The target was a methyltransferase domain-containing protein from Gammaproteobacteria.

Target sequence, possibly a single domain: MPASKANEIRTRGITILQKSHPDIRRLRREAHIPSIHGNKVWNSSFVVMDYLKRHRPPEGSRHMDIGCGWGVLAVYSAKRLGLDVTAVDADPDVFPYLDLHAERNGVTITTRRARFERLTRKQMQGVHTITGADVCFWDELTPVLFKLIRRALSAGVQQIIIADPGRAPFYALAEQCIERFDARLEERRTSKPRPASADLLIIEPPR

Starting nanobody, numbered sequentially along the chain: QVQLVESGGGLVQPGRSLRLSCAASGYLSSFDVVAWYRQAPGKQRELVASIFPRKYTRYADSVKGRFTISRDNGKNTVYLQMNSLKPEDTAVYYCNVKGKDYWGQGTQVTVSS

Folding the sequences together gives this model.
Amino acid sequence: MPASKANEIRTRGITILQKSHPDIRRLRREAHIPSIHGNKVWNSSFVVMDYLKRHRPPEGSRHMDIGCGWGVLAVYSAKRLGLDVTAVDADPDVFPYLDLHAERNGVTITTRRARFERLTRKQMQGVHTITGADVCFWDELTPVLFKLIRRALSAGVQQIIIADPGRAPFYALAEQCIERFDARLEERRTSKPRPASADLLIIEPPR
Amino acid sequence: QVQLVESGGGLVQPGRSLRLSCAASGYLSSFDVVAWYRQAPGKQRELVASIFPRKYTRYADSVKGRFTISRDNGKNTVYLQMNSLKPEDTAVYYCNVKGKDYWGQGTQVTVSS
Repeated sequence: MPASKANEIRTRGITILQKSHPDIRRLRREAHIPSIHGNKVWNSSFVVMDYLKRHRPPEGSRHMDIGCGWGVLAVYSAKRLGLDVTAVDADPDVFPYLDLHAERNGVTITTRRARFERLTRKQMQGVHTITGADVCFWDELTPVLFKLIRRALSAGVQQIIIADPGRAPFYALAEQCIERFDARLEERRTSKPRPASADLLIIEPPR
Repeated sequence: QVQLVESGGGLVQPGRSLRLSCAASGYLSSFDVVAWYRQAPGKQRELVASIFPRKYTRYADSVKGRFTISRDNGKNTVYLQMNSLKPEDTAVYYCNVKGKDYWGQGTQVTVSS
């Protein structure tokens, strides 16, 4: 580690293209500029990848990654965990970046444009695992994500992981989920590509 | 197995301060969310303050600006600093790990003129 090249990160068996990569720069020139989720820091995603490696969903099971951004977590889940991944984001301008990463990593990922409040219980039926990295960044998202989690659990989702660097709206969400859904909160660390940490809100209902 | 023991309650005049302690016997994970609750006579127990990993805190509206929750992991203890006490703060105060069900006897706080 350092990245295999200055414009790429190779870690956990996947390749991630950085902002300086020619293909990323081309997408930006084509006016594919994400509104909320276009950042280049994936520490929360790396922490979720490490957690899922140790707490693997059944191979081939359905996985929904909400607030997917450039698809780094979705690509890992498809490539390294063998999951059937749907990547969800409200901003369609992220999807060209996700598609590029899926292509570079040799995986197929279903994309879906949706806001969190529009993801229905029916759409989550049959989903085993839901992940969301860096998705609870404004106060208004706390109740939206709480309601989404409630719908997901009622749809039979077995594993929900929301990751965050420790922002106030996330802790407000975590408090409610611990109280209502027997969730737990864990700080997890990772060493690659650089040392980092994130907090994981984890909901794994008893079977 | 963790037991939490509350202390520091007493009788004080309005406007004064008290500091409550919640001492854990046994290991208390730095990832556990610890909260103070209170129960006044004839009322339901209510959440007063919570402390999260990375020392993030949340407060009930009725105590914001007056109460401060803090944690000393080295002493395995959580504190509630209560300033500008009012008669309506009179209650038995409990601490607990959120999502767990091991309530102790609590500590009485009485604010009376």

All structures and binding effects here were model predictions, and experiments might show otherwise.

Introducing leucine in place of Arg58 and serine in place of Lys98 into the binder decreased its predicted affinity. Arg58 in CDR2 had formed a salt bridge with the target's Glu175, and Lys98 in CDR3 with Glu175 and Glu179. The variant had no reliable pose. Removing positive charge opposite this acidic helix probably hurt, though neither mutation was tested alone.

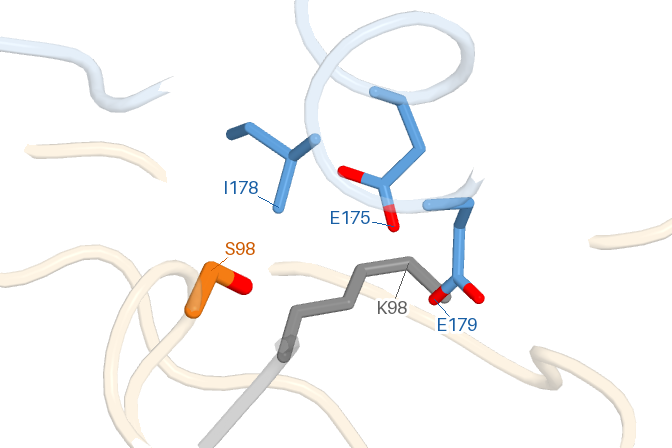
Serine in place of Lys98 near the target's Glu175, Ile178 and Glu179, with the old side chain gray, the new one orange and target residues blue. Here and below, any dashes link polar atoms that lie close in one sampled model; the text counts only contacts that most of the models share.

Predicted binding dropped with glutamate in place of the binder's Pro53. This CDR2 proline had rested on the target's Leu185 and hydrogen-bonded through its backbone to Tyr171. The variant could not be placed with confidence; a charge may have suited these nonpolar neighbours poorly.

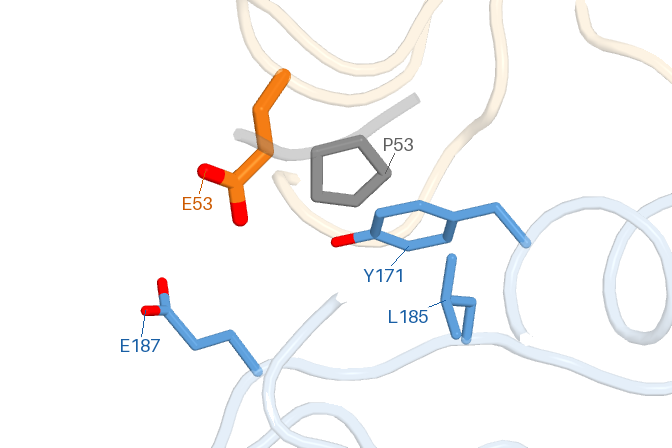
Glutamate in place of Pro53, overlaid on the earlier pose beside the target's Tyr171, Leu185 and Glu187.

Versus the baseline, still the starting design, tyrosine in place of Phe52 was predicted to bind worse. The CDR2 phenylalanine had lain against the target's Tyr171 and Glu175. The variant's pose was uncertain, and there may have been little room for an added hydroxyl.

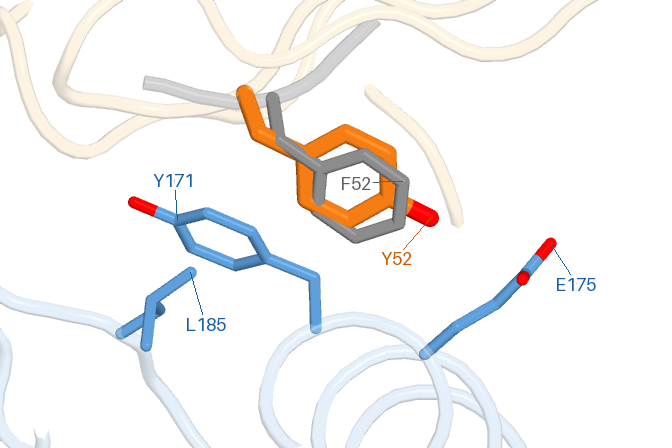
Tyrosine in place of Phe52 near the target's Tyr171, Glu175 and Leu185.

With leucine in place of Phe52, the modelled interface was plausibly more stable, and this variant became the baseline. Leucine kept the contact with the target's Tyr171, though not with Glu175. The binder's Pro53 and Arg54 now packed against Tyr171, and Arg54 hydrogen-bonded to it, while the bonds from Pro53 to Tyr171 and from Arg54 to the target's Ser197 disappeared. The smaller side chain perhaps let the loop settle around the tyrosine.

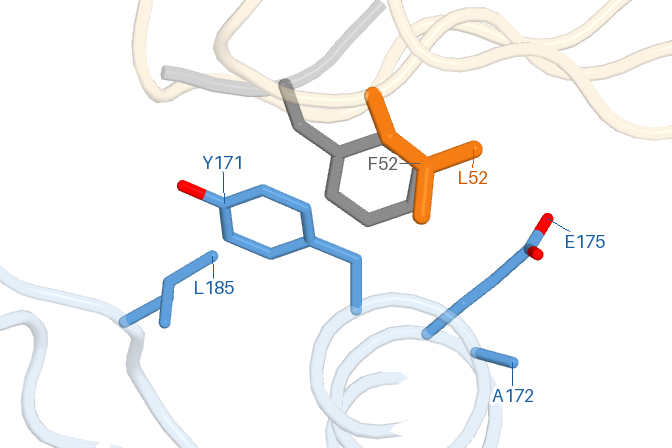
Leucine in place of Phe52 near the target's Tyr171, Glu175 and Leu185.

For methionine in place of the binder's Phe31, in CDR1, predicted binding went up, and the mutation was kept. Methionine retained the ring's contacts with the target's Leu185, Glu187 and Asp199, but not Glu186. The binder's Arg54 gave up its salt bridge with Glu187, reaching instead the target's Gly166 and the backbone of Pro165. A flexible chain may have followed this strand surface better than a rigid ring.

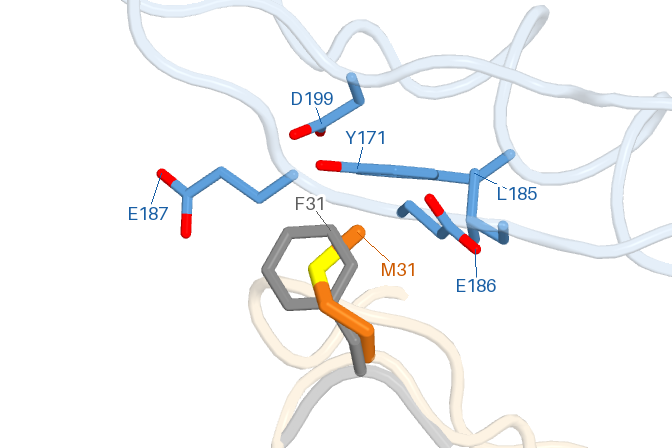
Methionine in place of Phe31 near the target's Leu185, Glu186, Glu187 and Asp199.

Introducing methionine in place of Pro53 greatly decreased the binder's predicted affinity. Proline had by now been touching both Tyr171 and Leu185 of the target, and no dependable pose emerged without it. Since methionine is also nonpolar, proline's compact shape or its restraint of the backbone probably mattered.

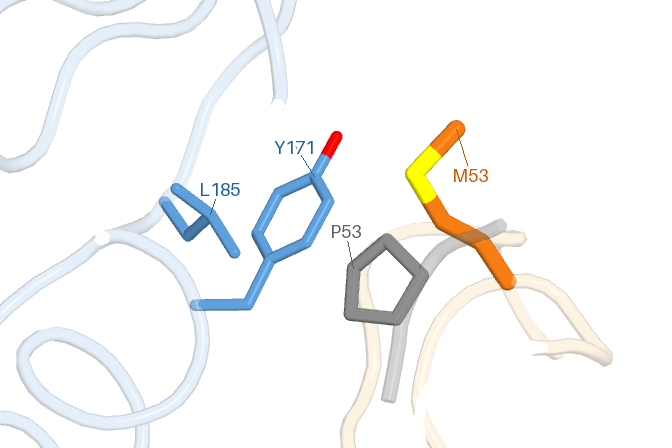
Methionine in place of Pro53, overlaid on the earlier pose beside the target's Tyr171 and Leu185.

Given glutamate in place of Pro53, this time on the newer baseline, predicted binding dropped steeply. The pose was again unresolved, consistent with a need for proline against the target's Tyr171 and Leu185.

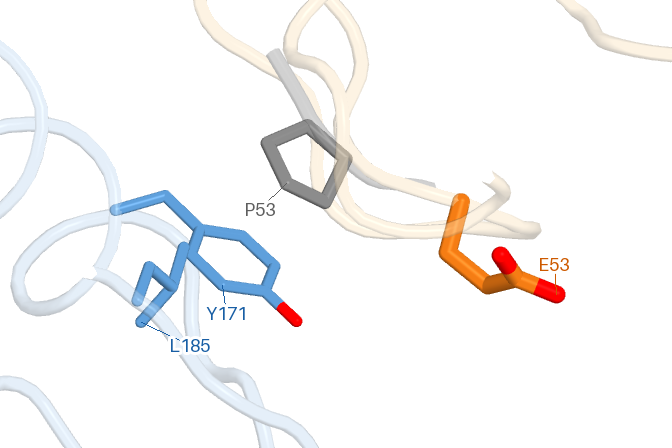
Glutamate in place of Pro53 near the target's Tyr171 and Leu185.

Versus the baseline, a binder with leucine in place of both Met31 and Tyr56 was predicted to bind worse. Leu31 exchanged the target's Asp199 for Glu186, while Leu56 in CDR2 touched Ala168 and Tyr171 as tyrosine had. The binder's Pro53, Arg54 and Arg58 lost their packing on the target's Leu185, Gly166 and Ala172, respectively. The fit had apparently loosened, through either mutation or both.

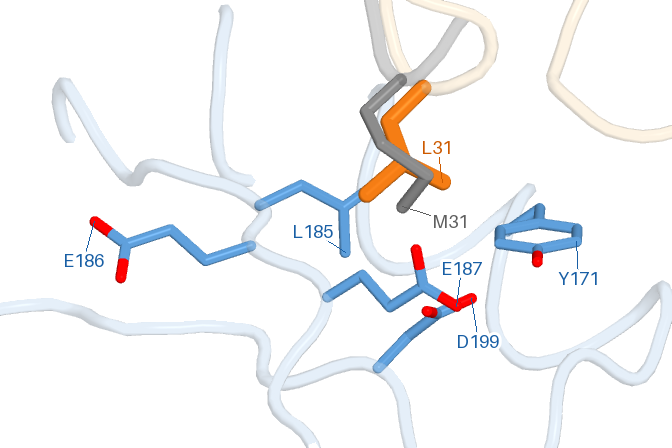
Leucine in place of Met31 near the target's Leu185, Glu186, Glu187 and Asp199.

After valine in place of Leu52 and isoleucine in place of Arg58, the modelled interface was plausibly far less stable. Leu52 had been touching the target's Tyr171 and Glu175, and Arg58 had lain on Ala172 and paired with Glu175. With no trustworthy pose, valine's shorter reach and the missing charge both remained possible causes.

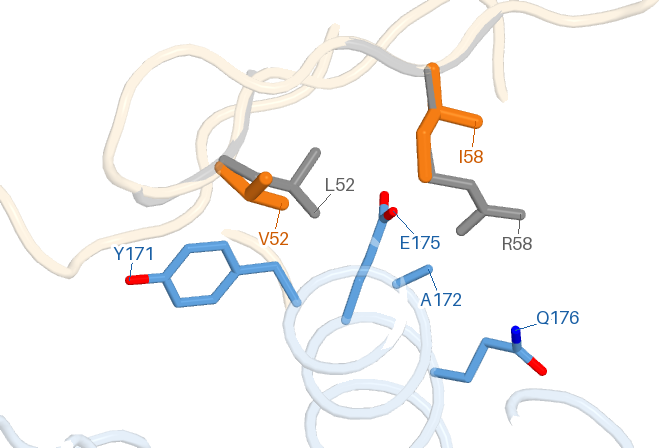
Valine in place of Leu52 and isoleucine in place of Arg58, overlaid on the earlier pose near the target's Tyr171, Ala172 and Glu175.

For tryptophan in place of Leu52, predicted binding went down sharply. The indole added the target's Ala174 and Leu185 to leucine's contacts, and the binder's Arg54 regained its salt bridge with Glu187. However, the target's Glu175 lost its hydrogen bond from the binder's Ser50 and its packing with Val33. The bulky ring seemed to gain surface at the expense of its neighbours.

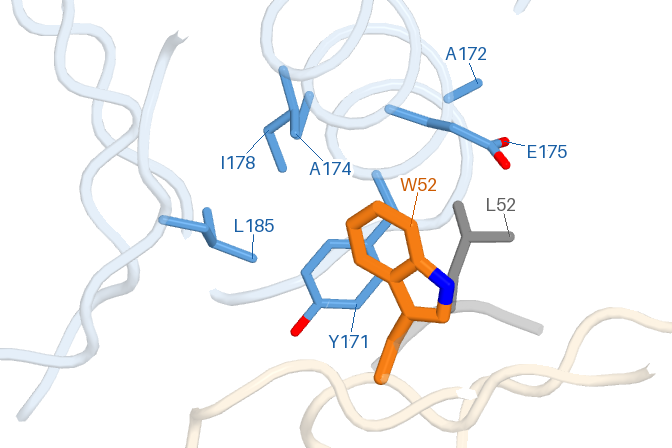
Tryptophan in place of Leu52 near the target's Tyr171, Ala174, Glu175 and Leu185.

Introducing glutamate in place of Arg54 and tryptophan in place of Tyr56 increased the binder's predicted affinity, and both were carried forward. Trp56 spread along the target's helix, reaching Ala172 and Glu175 as well as Ala168 and Tyr171. Glu54 made no lasting contact, but the binder's Lys55 now lay against Tyr171 and formed a salt bridge with the target's Asp199. The binder's Pro53 lost its packing, and Arg58 left Ala172. The broader ring and the newly engaged lysine may have outweighed these losses, although the step did not separate the mutations.

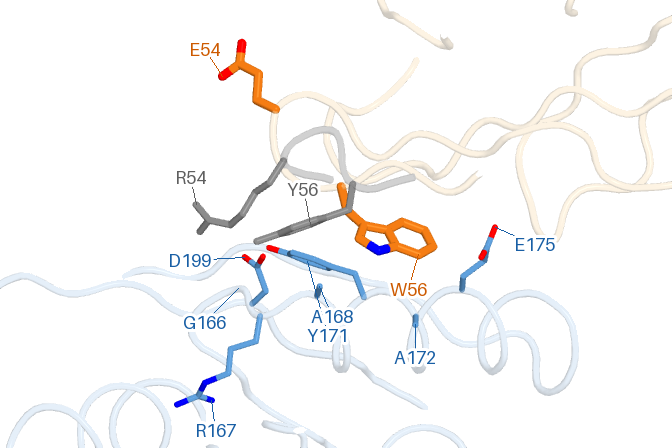
Glutamate in place of Arg54 and tryptophan in place of Tyr56 near the target's Ala168, Tyr171, Ala172, Glu175 and Asp199.

Given glutamate in place of Val33 and leucine in place of Gly99, the binder's predicted binding fell markedly. Val33 in CDR1 had only grazed the target's Glu175 and Ile178, and Gly99 in CDR3 only Ile178. The variant's placement was uncertain; repulsion from Glu175, crowding at Ile178 or both could have been responsible.

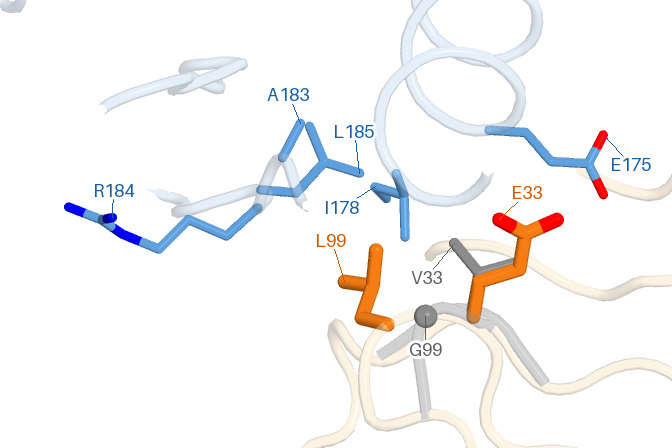
Glutamate in place of Val33 and leucine in place of Gly99, overlaid on the earlier pose near the target's Glu175 and Ile178.

Versus the baseline, leucine in place of Gly99 alone was predicted to bind far worse, again without a reliable pose. This mutation thus sufficed for a large loss, suggesting that glycine's slight contact with the target's Ile178 had not signalled room to fill.

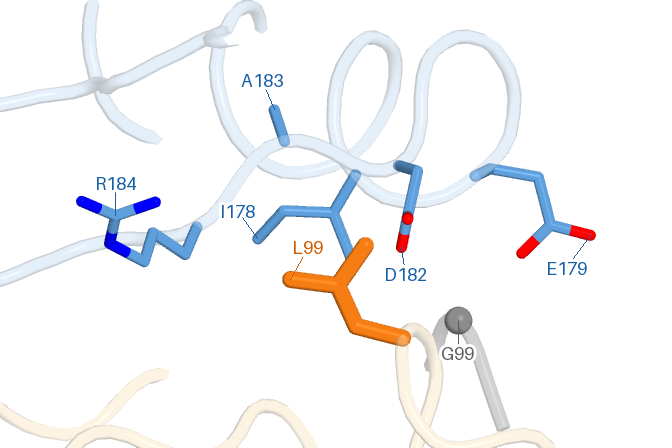
Leucine in place of Gly99, overlaid on the earlier pose near the target's Ile178, Glu179 and Asp182.

With isoleucine in place of Gly99, the modelled interface was plausibly much less stable, and the pose could not be established. Either space beside the target's Ile178 was tight, or CDR3 needed a backbone conformation that glycine adopts more readily.

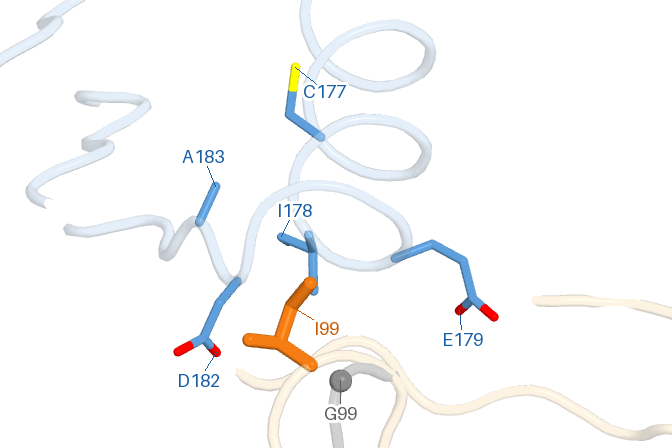
Isoleucine in place of Gly99, overlaid on the earlier pose near the target's Ile178, Glu179 and Asp182.

For leucine in place of Val33 with lysine in place of Arg58, predicted binding went down substantially. Leu33 packed more fully against the target's Glu175 and Ile178, and Lys58 preserved the salt bridge with Glu175. Yet the binder's Ser50 lost its hydrogen bond to Glu175, and Lys55 parted from the target's Tyr171 and Asp199. These losses may explain the outcome, but could not be assigned to one mutation.

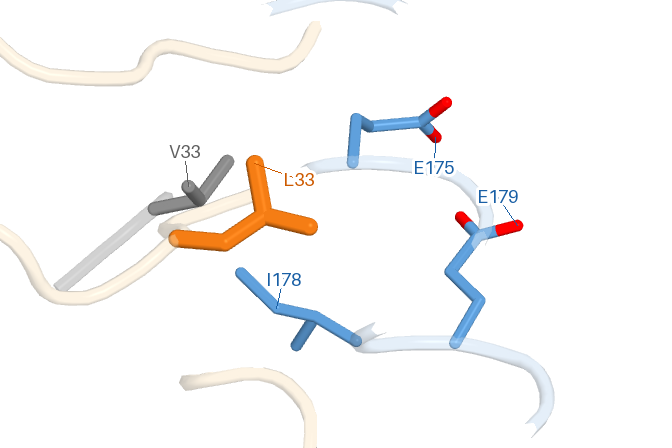
Leucine in place of Val33 near the target's Glu175, Ile178 and Glu179.

Introducing arginine in place of Leu52 strongly decreased the binder's predicted affinity and left its pose undetermined. Leucine now sat against the target's Tyr171 and Leu185, a largely nonpolar site that probably suited a long, charged side chain badly.

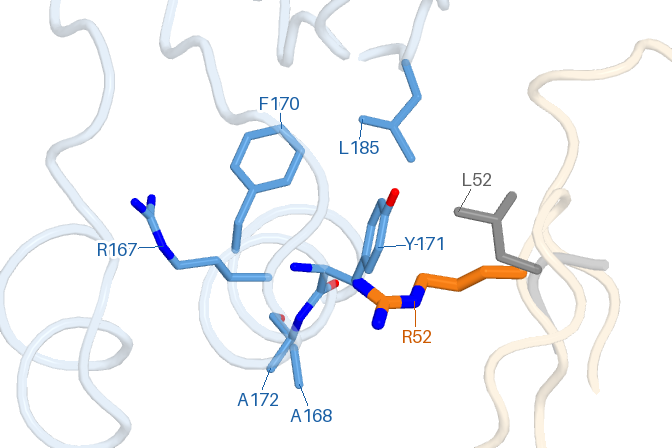
Arginine in place of Leu52, overlaid on the earlier pose near the target's Tyr171 and Leu185.

Predicted binding dropped heavily with leucine in place of the binder's Trp56, and no convincing pose was found. Leucine presumably could not match the indole's coverage of the target's Ala168, Tyr171, Ala172 and Glu175.

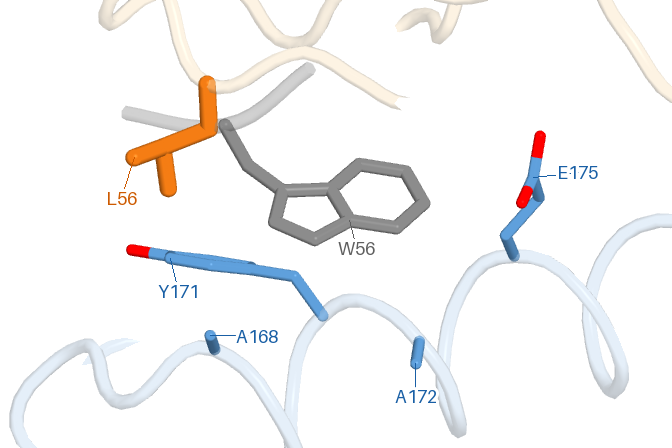
Leucine in place of Trp56, overlaid on the earlier pose near the target's Ala168, Tyr171, Ala172 and Glu175.

The best design carried Met31, Leu52, Glu54 and Trp56. It was predicted to bind far better than the starting nanobody, with moderate confidence in the modelled interface.

Final sequence: QVQLVESGGGLVQPGRSLRLSCAASGYLSSMDVVAWYRQAPGKQRELVASILPEKWTRYADSVKGRFTISRDNGKNTVYLQMNSLKPEDTAVYYCNVKGKDYWGQGTQVTVSS

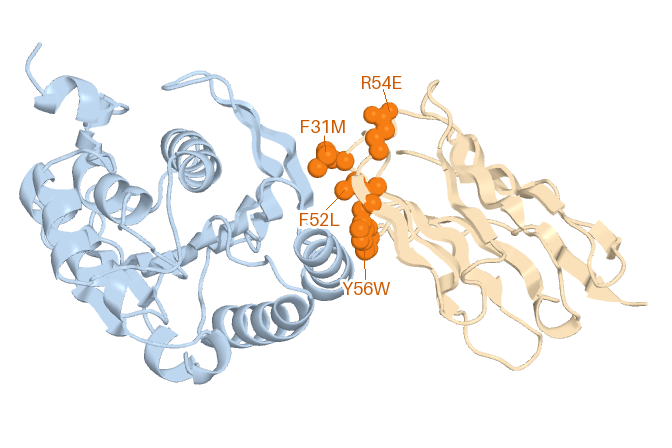
The final complex, with the target pale blue, the binder pale orange and side chains differing from the start as orange spheres.

Overall, the predictions favored nonpolar packing around the target's Tyr171 and Leu185, with positive charges facing the nearby acids. On the binder, this meant a medium-sized leucine at 52, a broad tryptophan along the helix at 56 and a flexible methionine against the strands at 31. Ser50, Arg58 and Lys98 engaged the target's Glu175, with Lys98 also reaching Glu179, while Lys55 paired with the target's Glu187 and Asp199. Glu54 was accommodated without evidence of a benefit of its own. The predictions disfavored replacing the binder's Pro53, enlarging Gly99, and placing aromatic or charged side chains at 52. Designs that altered Val33 or Arg58 also fared worse, though always alongside another mutation, and extra packing did not help where the hydrogen bond from Ser50 to Glu175 was lost.